Mutations in a minibinder against ribosomal protein uL29

This site on the large ribosomal subunit protein uL29 from Chloroflexota poses a problem of mixed chemistry. Its helices display positively charged arginines among aromatic and aliphatic side chains, so a binder must cover nonpolar surface while leaving the charges paired or exposed to water. The binder considered here is a helical minibinder of 90 residues. All structures and binding effects described are computed predictions, and none has been measured.

Target sequence: MKAHDVWEMTPEEIQNRLDDAHAEFFNLRFQFSTGQMRNSARLGQMRREIARLNTILRAKQLQQTQRQGTE

Starting binder: PPTREELIRRGDEGGPDLFRAESALFAGDPSVRLSDFDLEDLEIIVLFAEDLYEDFRDEGMPEAVIEEARRLLERASAALEAKREAARRA

In the starting model, binder Asp12 and Glu22 form salt bridges with target Arg47, and binder Glu13 hydrogen-bonds to target Ser40. The binder's Phe19, Phe26, Phe48, Leu52 and Phe56 lie against the target helices, while its Met61, Pro62 and Val65 meet the target's N-terminal region. Each candidate is made from the running best, initially the starting binder, and its mutations are carried forward only if it scores above that design. Mutated residues always belong to the binder.

(1) With isoleucine in place of Pro16 and threonine in place of Ala69, the candidate scores about level with the running best. Ile16 exchanges a glancing contact with target Arg29 for packing against target Phe26. Position 69 still only grazes target Thr55, which loses its packing with binder Glu68, so gain and loss may cancel.

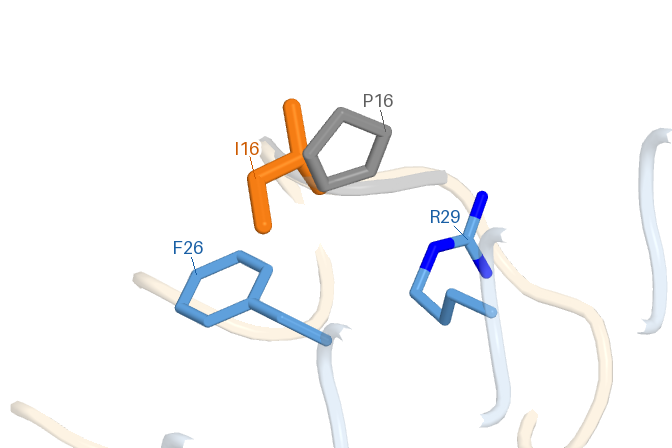
Isoleucine (orange) in place of Pro16 (gray), with target Phe26 and Arg29 (blue). Here and below, any dashes link polar atoms that lie close in one sampled model; the description keeps to bonds found in a majority of the models.

(2) Valine in place of Glu13, arginine in place of Glu22 and arginine in place of Met61 together score far below the running best. The complex cannot be modelled reliably, so the new contacts are unknown. Reversing the charge that paired with target Arg47 is a plausible cause, although the other mutations may contribute.

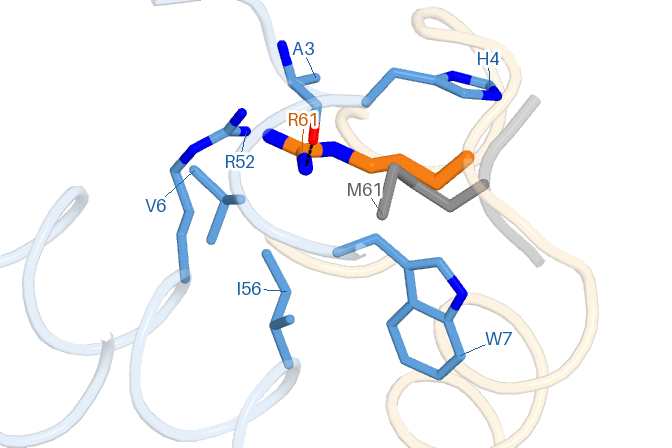
Arginine in place of Met61, with target Ala3, His4 and Ile56.

(3) A candidate with tryptophan in place of Phe26, serine in place of Gly28 and tyrosine in place of Phe48 scores below the running best. Trp26 reaches target Asn54, but binder Ala27 loses that contact, and Ser28 finds no lasting partner. Tyr48 hydrogen-bonds to target Arg47 while giving up Arg48 and Ala51, perhaps a poor exchange of packing for a polar bond.

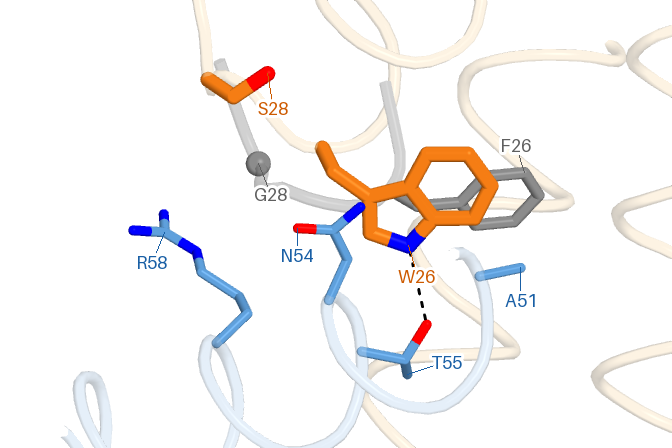
Tryptophan in place of Phe26 and serine in place of Gly28, with target Ala51, Asn54 and Arg58.

(4) Histidine in place of Arg9, glutamine in place of Gly28 and methionine in place of Phe56 score below the running best. Position 9 stays peripheral, and Gln28 gains a hydrogen bond to target Arg58. However, Met56 misses target Ile56, which the broader ring covered, and binder Ala27 leaves target Asn54. These losses may outweigh the new bond.

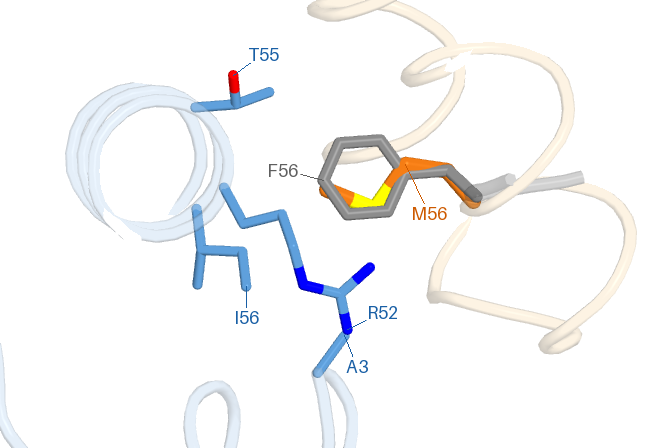
Methionine in place of Phe56, with target Arg52, Thr55 and Ile56.

(5) With alanine in place of Gly14, isoleucine in place of Val65 and isoleucine in place of Leu72, the candidate scores above the running best and replaces it. Ile72 packs against target Thr55, which leucine only brushed. Ala14 loses a backbone hydrogen bond to target Arg29, and Ile65 keeps target Trp7 and Ile56 but loses Ala59. The fit of Ile72 is the likeliest benefit, though it is not tested alone.

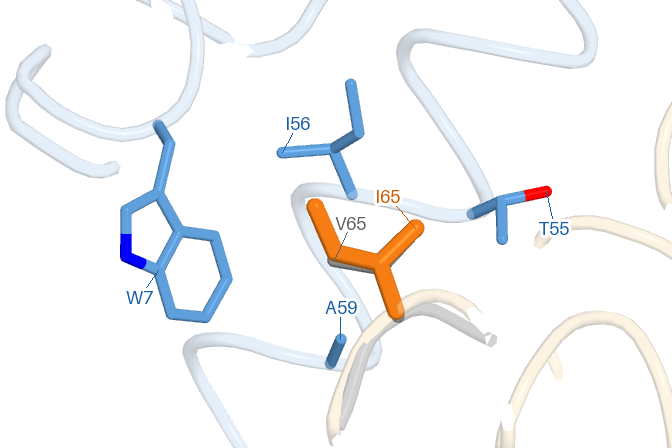
Isoleucine in place of Val65, with target Trp7, Ile56 and Ala59.

(6) Alanine in place of Asp12, paired with leucine in place of Ser23, scores far below the running best. Ala12 touches target Leu43 but cannot keep the salt bridge to Arg47, and binder Glu13 parts from target Ser40. Leu23 remains as marginal as serine, which points to the lost polar contacts as the cause.

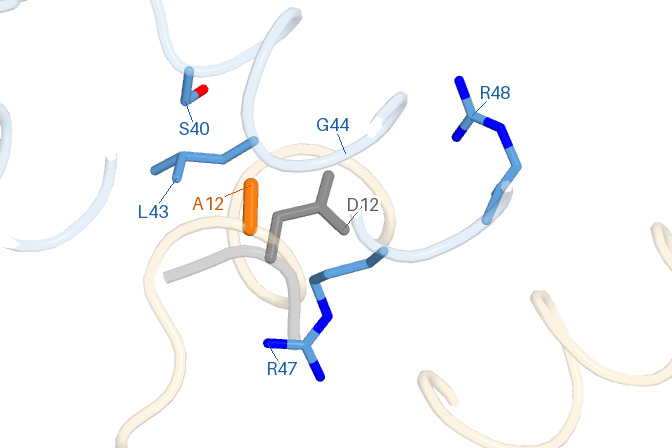
Alanine in place of Asp12, with target Leu43, Gly44 and Arg47.

(7) Glycine in place of Pro62 and valine in place of Ile65 give a candidate that scores above the running best and succeeds it. Gly62 gives up proline's packing on target Trp7, while the restored valine still meets Trp7 and Ile56. Binder Glu59 gains a backbone hydrogen bond to target His4, possibly because a more flexible loop settles differently.

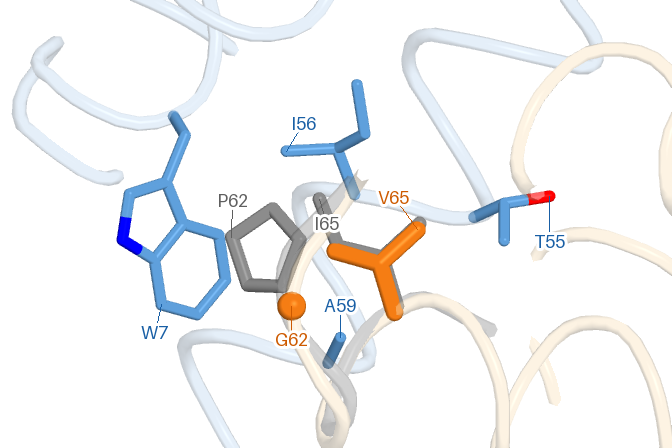
Valine in place of Ile65 and glycine in place of Pro62, with target Trp7 and Ile56.

(8) The candidate carrying leucine in place of Glu59 and serine in place of Gly60 scores below the running best. Leu59 keeps the backbone bond to target His4 but cannot pair with Arg52, and a salt bridge between binder Asp55 and target Arg48 also disappears. Ser60 adds no contact. Lost charge pairing or a less pliable loop could be responsible.

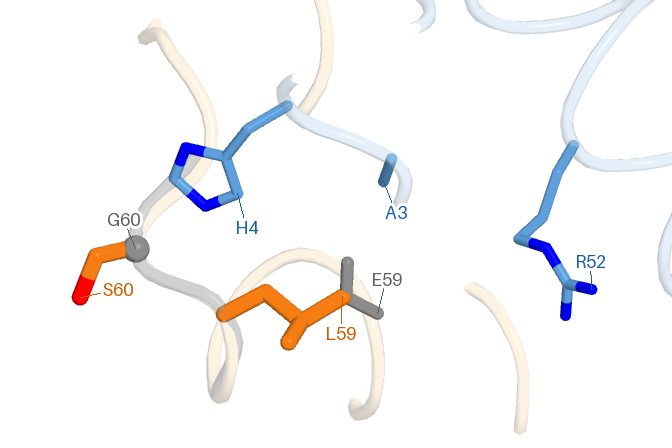
Leucine in place of Glu59 and serine in place of Gly60, with target His4 and Arg52.

(9) Combining isoleucine in place of Phe19, tyrosine in place of Phe26 and valine in place of Ala27 scores far below the running best. Ile19 keeps target Phe25 but trades His22 and Ile50 for Arg29 and Arg47. Tyr26 and Val27 gain backbone hydrogen bonds to target Arg58, as binder Gly11 does to Arg47, yet binder Glu13 loses its bond to target Ser40. The pattern suggests an unfavorable shift of the binder.

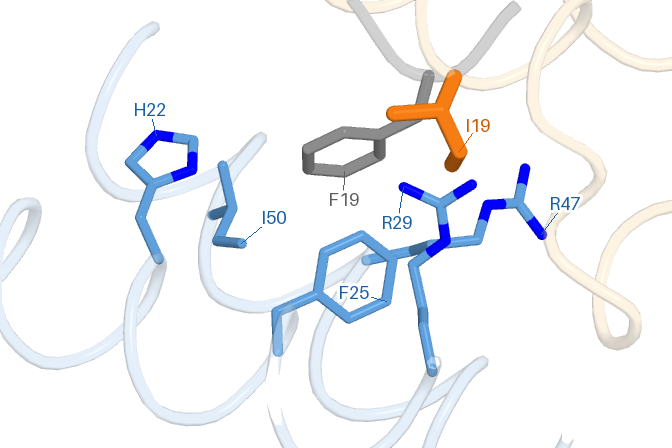
Isoleucine in place of Phe19, with target His22, Phe25, Arg47 and Ile50.

(10) Isoleucine in place of Phe19, now with tyrosine in place of Ile44, also scores far below the running best. Ile19 again leaves target His22 and Ile50. Tyr44 and the backbone of binder Gly11 hydrogen-bond to target Arg47, while binder Asp12 loses its salt bridge and Glu13 its hydrogen bond. Neutral partners seem a poor substitute for a carboxylate beside this arginine.

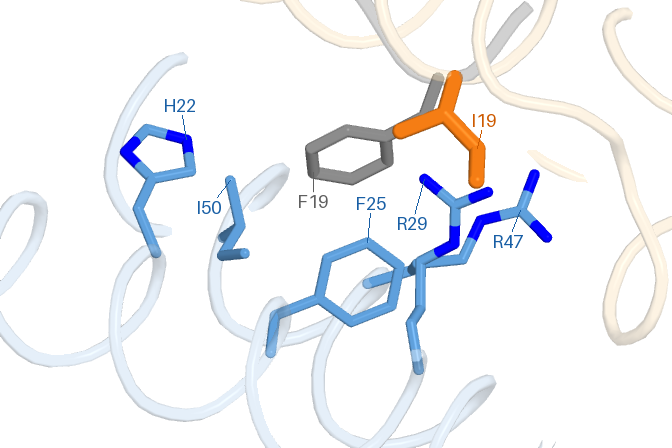
Isoleucine in place of Phe19, with target His22, Phe25, Arg29 and Ile50.

(11) With serine in place of Gly11 and serine in place of Ala64, the candidate scores far below the running best. Position 64 stays at the fringe. Ser11 makes a backbone hydrogen bond to target Arg47, while binder Asp12 turns from Arg47 to target Ser40, which loses its bond to binder Glu13. A small side chain may thus be enough to rearrange the polar network.

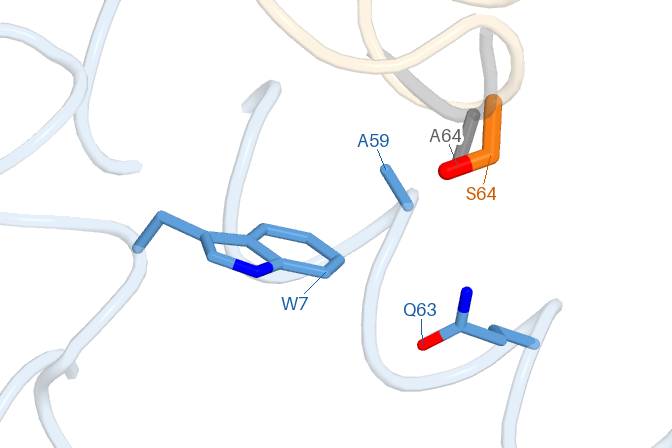
Serine in place of Ala64, with target Trp7, Ala59 and Gln63.

(12) Threonine in place of Ala27 and arginine in place of Glu68 score below the running best. Both retain their predecessors' packing, but Arg68 brings a positive charge close to target Arg58, and binder Ile72 loses target Thr55. Repulsion between the arginines is a reasonable explanation.

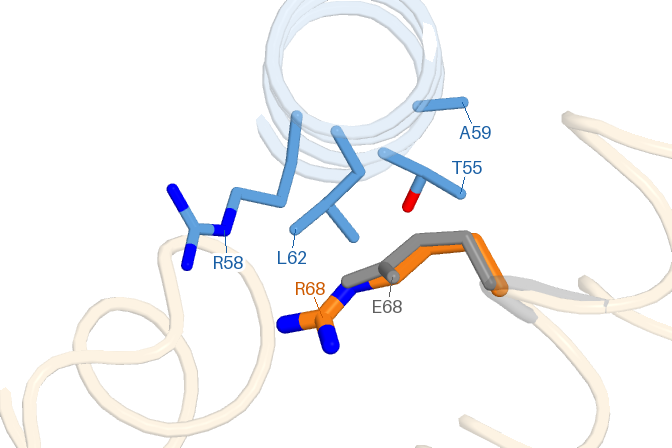
Arginine in place of Glu68, with target Thr55 and Arg58.

(13) A candidate with proline in place of Phe19 and aspartate in place of Glu59 scores about the same as the running best, which stands. Pro19 retains only target Phe25, the shorter Asp59 misses target Arg52, and binder Asp55 loses its salt bridge. Binder Ser23 gains a backbone hydrogen bond to target Asn54, but the contacts do not explain why so much loss is tolerated.

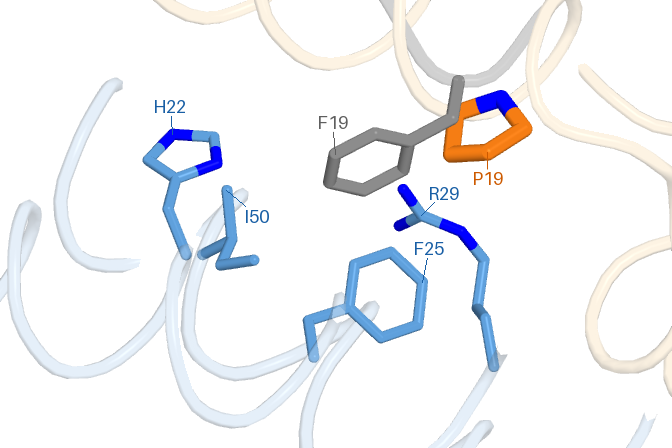
Proline in place of Phe19, with target His22, Phe25 and Ile50.

(14) Aspartate in place of Glu13, together with tyrosine in place of Glu68, scores below the running best. Asp13 keeps target Phe32 but, one methylene shorter, no longer reaches Ser40. Tyr68 adds target Leu62, while binder Val65 loses target Ile56 and binder Ile72 loses target Thr55. Either the shortened acid or the bulky ring could carry the cost.

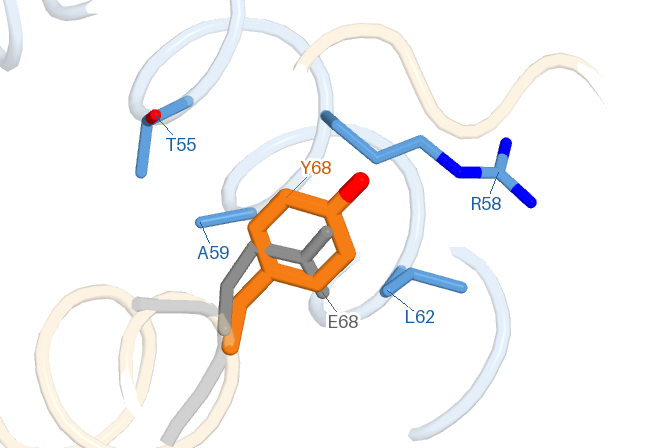
Tyrosine in place of Glu68, with target Thr55, Arg58 and Leu62.

(15) With tryptophan in place of Asp12 and leucine in place of Glu22, the candidate scores far below the running best. No dependable arrangement of the two chains emerges. Both carboxylates that paired with target Arg47 have become hydrophobic groups, presumably leaving its charge uncompensated.

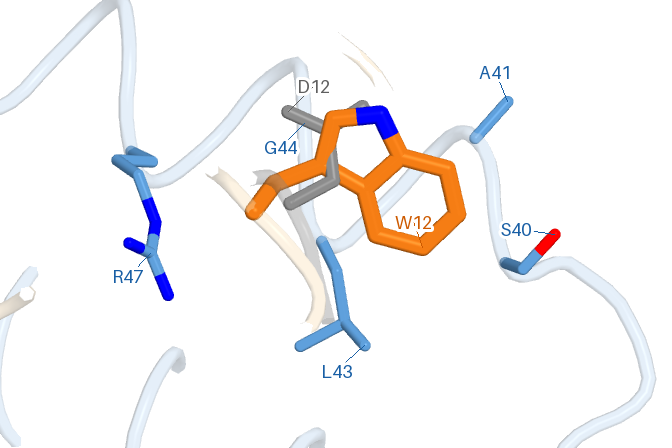
Tryptophan in place of Asp12, with target Ser40, Gly44 and Arg47.

(16) Tyrosine in place of Phe26 and glycine in place of Ala27 score below the running best. Tyr26 keeps target Ala51 and adds Asn54, whereas Gly27 only skims the Asn54 that alanine packed against. Glycine may also weaken the helix, and a penalty from the tyrosine hydroxyl cannot be excluded.

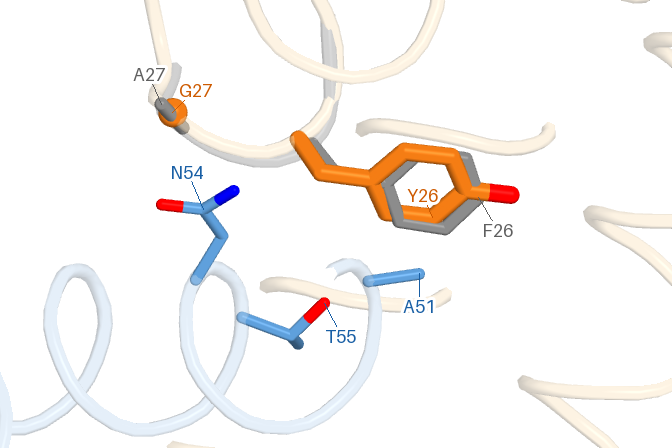
Tyrosine in place of Phe26 and glycine in place of Ala27, with target Ala51 and Asn54.

(17) The candidate bearing methionine in place of Arg9, glutamate in place of Ala27 and leucine in place of Phe48 scores below the running best. Contacts at positions 9 and 27 are unchanged. Leu48 keeps target Arg47 but loses Arg48 and Ala51, as tyrosine did, suggesting that phenylalanine fits this patch particularly well. Binder Val65 also loses target Ile56.

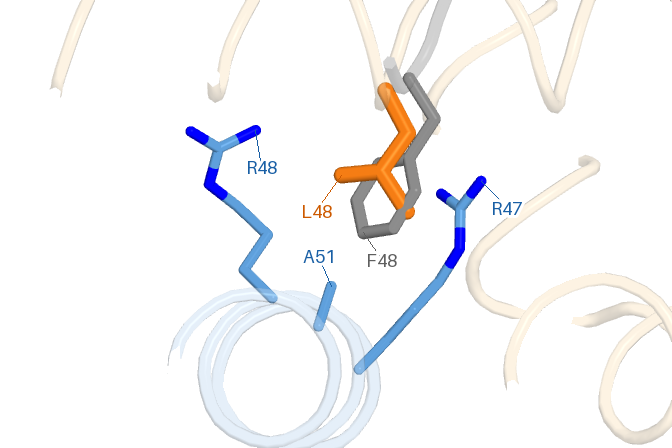
Leucine in place of Phe48, with target Arg47, Arg48 and Ala51.

(18) Alanine in place of Gly11, glycine in place of Ala14 and tyrosine in place of Phe26 together score far below the running best. Ala11 and Gly14 gain backbone hydrogen bonds to target Arg47 and Arg29 respectively, and Tyr26 keeps target Ala51, but binder Ala27 and Ile72 lose their packing. These changes hardly explain so large a drop, although the serine result also hints that position 11 needs glycine.

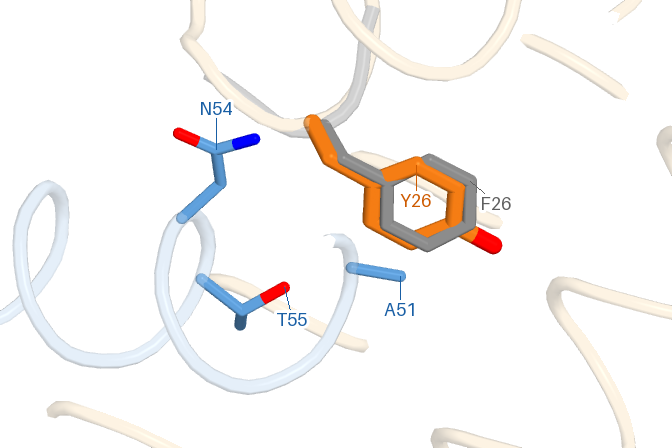
Tyrosine in place of Phe26, with target Ala51, Asn54 and Thr55.

(19) With valine in place of Asp12, isoleucine in place of Leu52 and histidine in place of Glu59, the candidate scores below the running best. Val12 packs against target Leu43 and Gly44 without a salt bridge, Ile52 exchanges target Arg52 for Arg48, and His59 has no persistent partner. Binder Glu13 also leaves target Ser40, so lost polar pairing probably contributes.

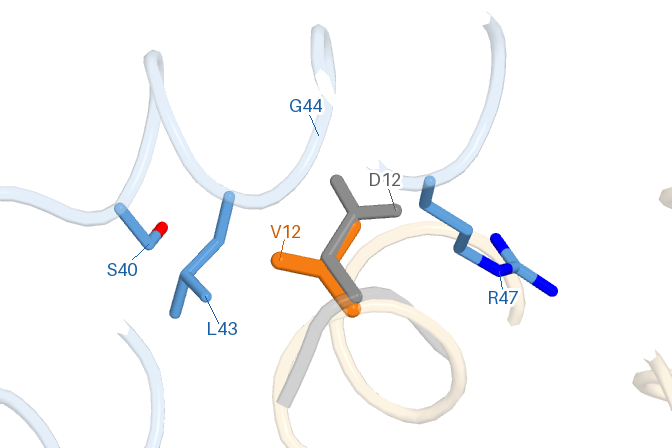
Valine in place of Asp12, with target Leu43, Gly44 and Arg47.

The best design overall is candidate 7, which scores far above the starting binder and has a confidently predicted interface. It carries alanine in place of Gly14, glycine in place of Pro62 and isoleucine in place of Leu72, with position 65 returned to valine.

Final binder: PPTREELIRRGDEAGPDLFRAESALFAGDPSVRLSDFDLEDLEIIVLFAEDLYEDFRDEGMGEAVIEEARRILERASAALEAKREAARRA

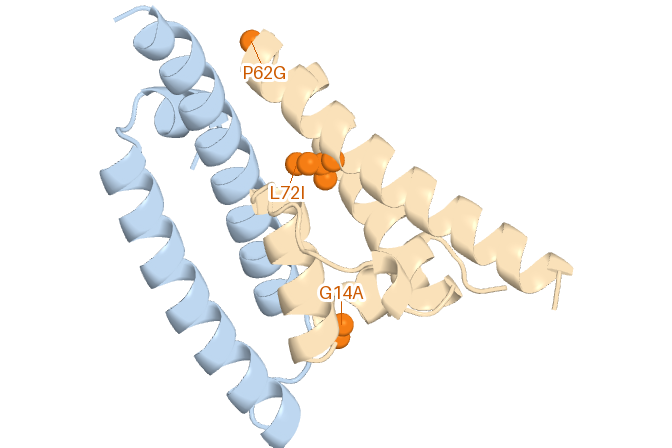
The final complex, with the target pale blue, the binder pale orange and side chains that differ from the start as orange spheres.

Because the mutations come in groups, preferences at single positions are inferences. The predictions most consistently favor an acidic face, with binder Asp12 and Glu22 paired to target Arg47 and a full-length glutamate at binder position 13 reaching target Ser40. They favor glycine at position 11 beside it. Binder Glu68 suits the neighborhood of target Arg58, while the salt bridges from binder Asp55 and Glu59 appear more dispensable.

For packing, the predictions favor phenylalanine at binder positions 26, 48 and 56 and leucine at 52, covering the target helix from Arg47 to Ile56. They also favor alanine at 27 against target Asn54, valine at 65 against Trp7 and isoleucine at 72 against Thr55, with glycine at loop position 62. Position 19 is less clear, since proline is tolerated in one combination while both isoleucine candidates fare badly. The changes to avoid are removing the acids around target Arg47, placing positive charge beside the target's arginines, and trading established packing or salt bridges for additional hydrogen bonds.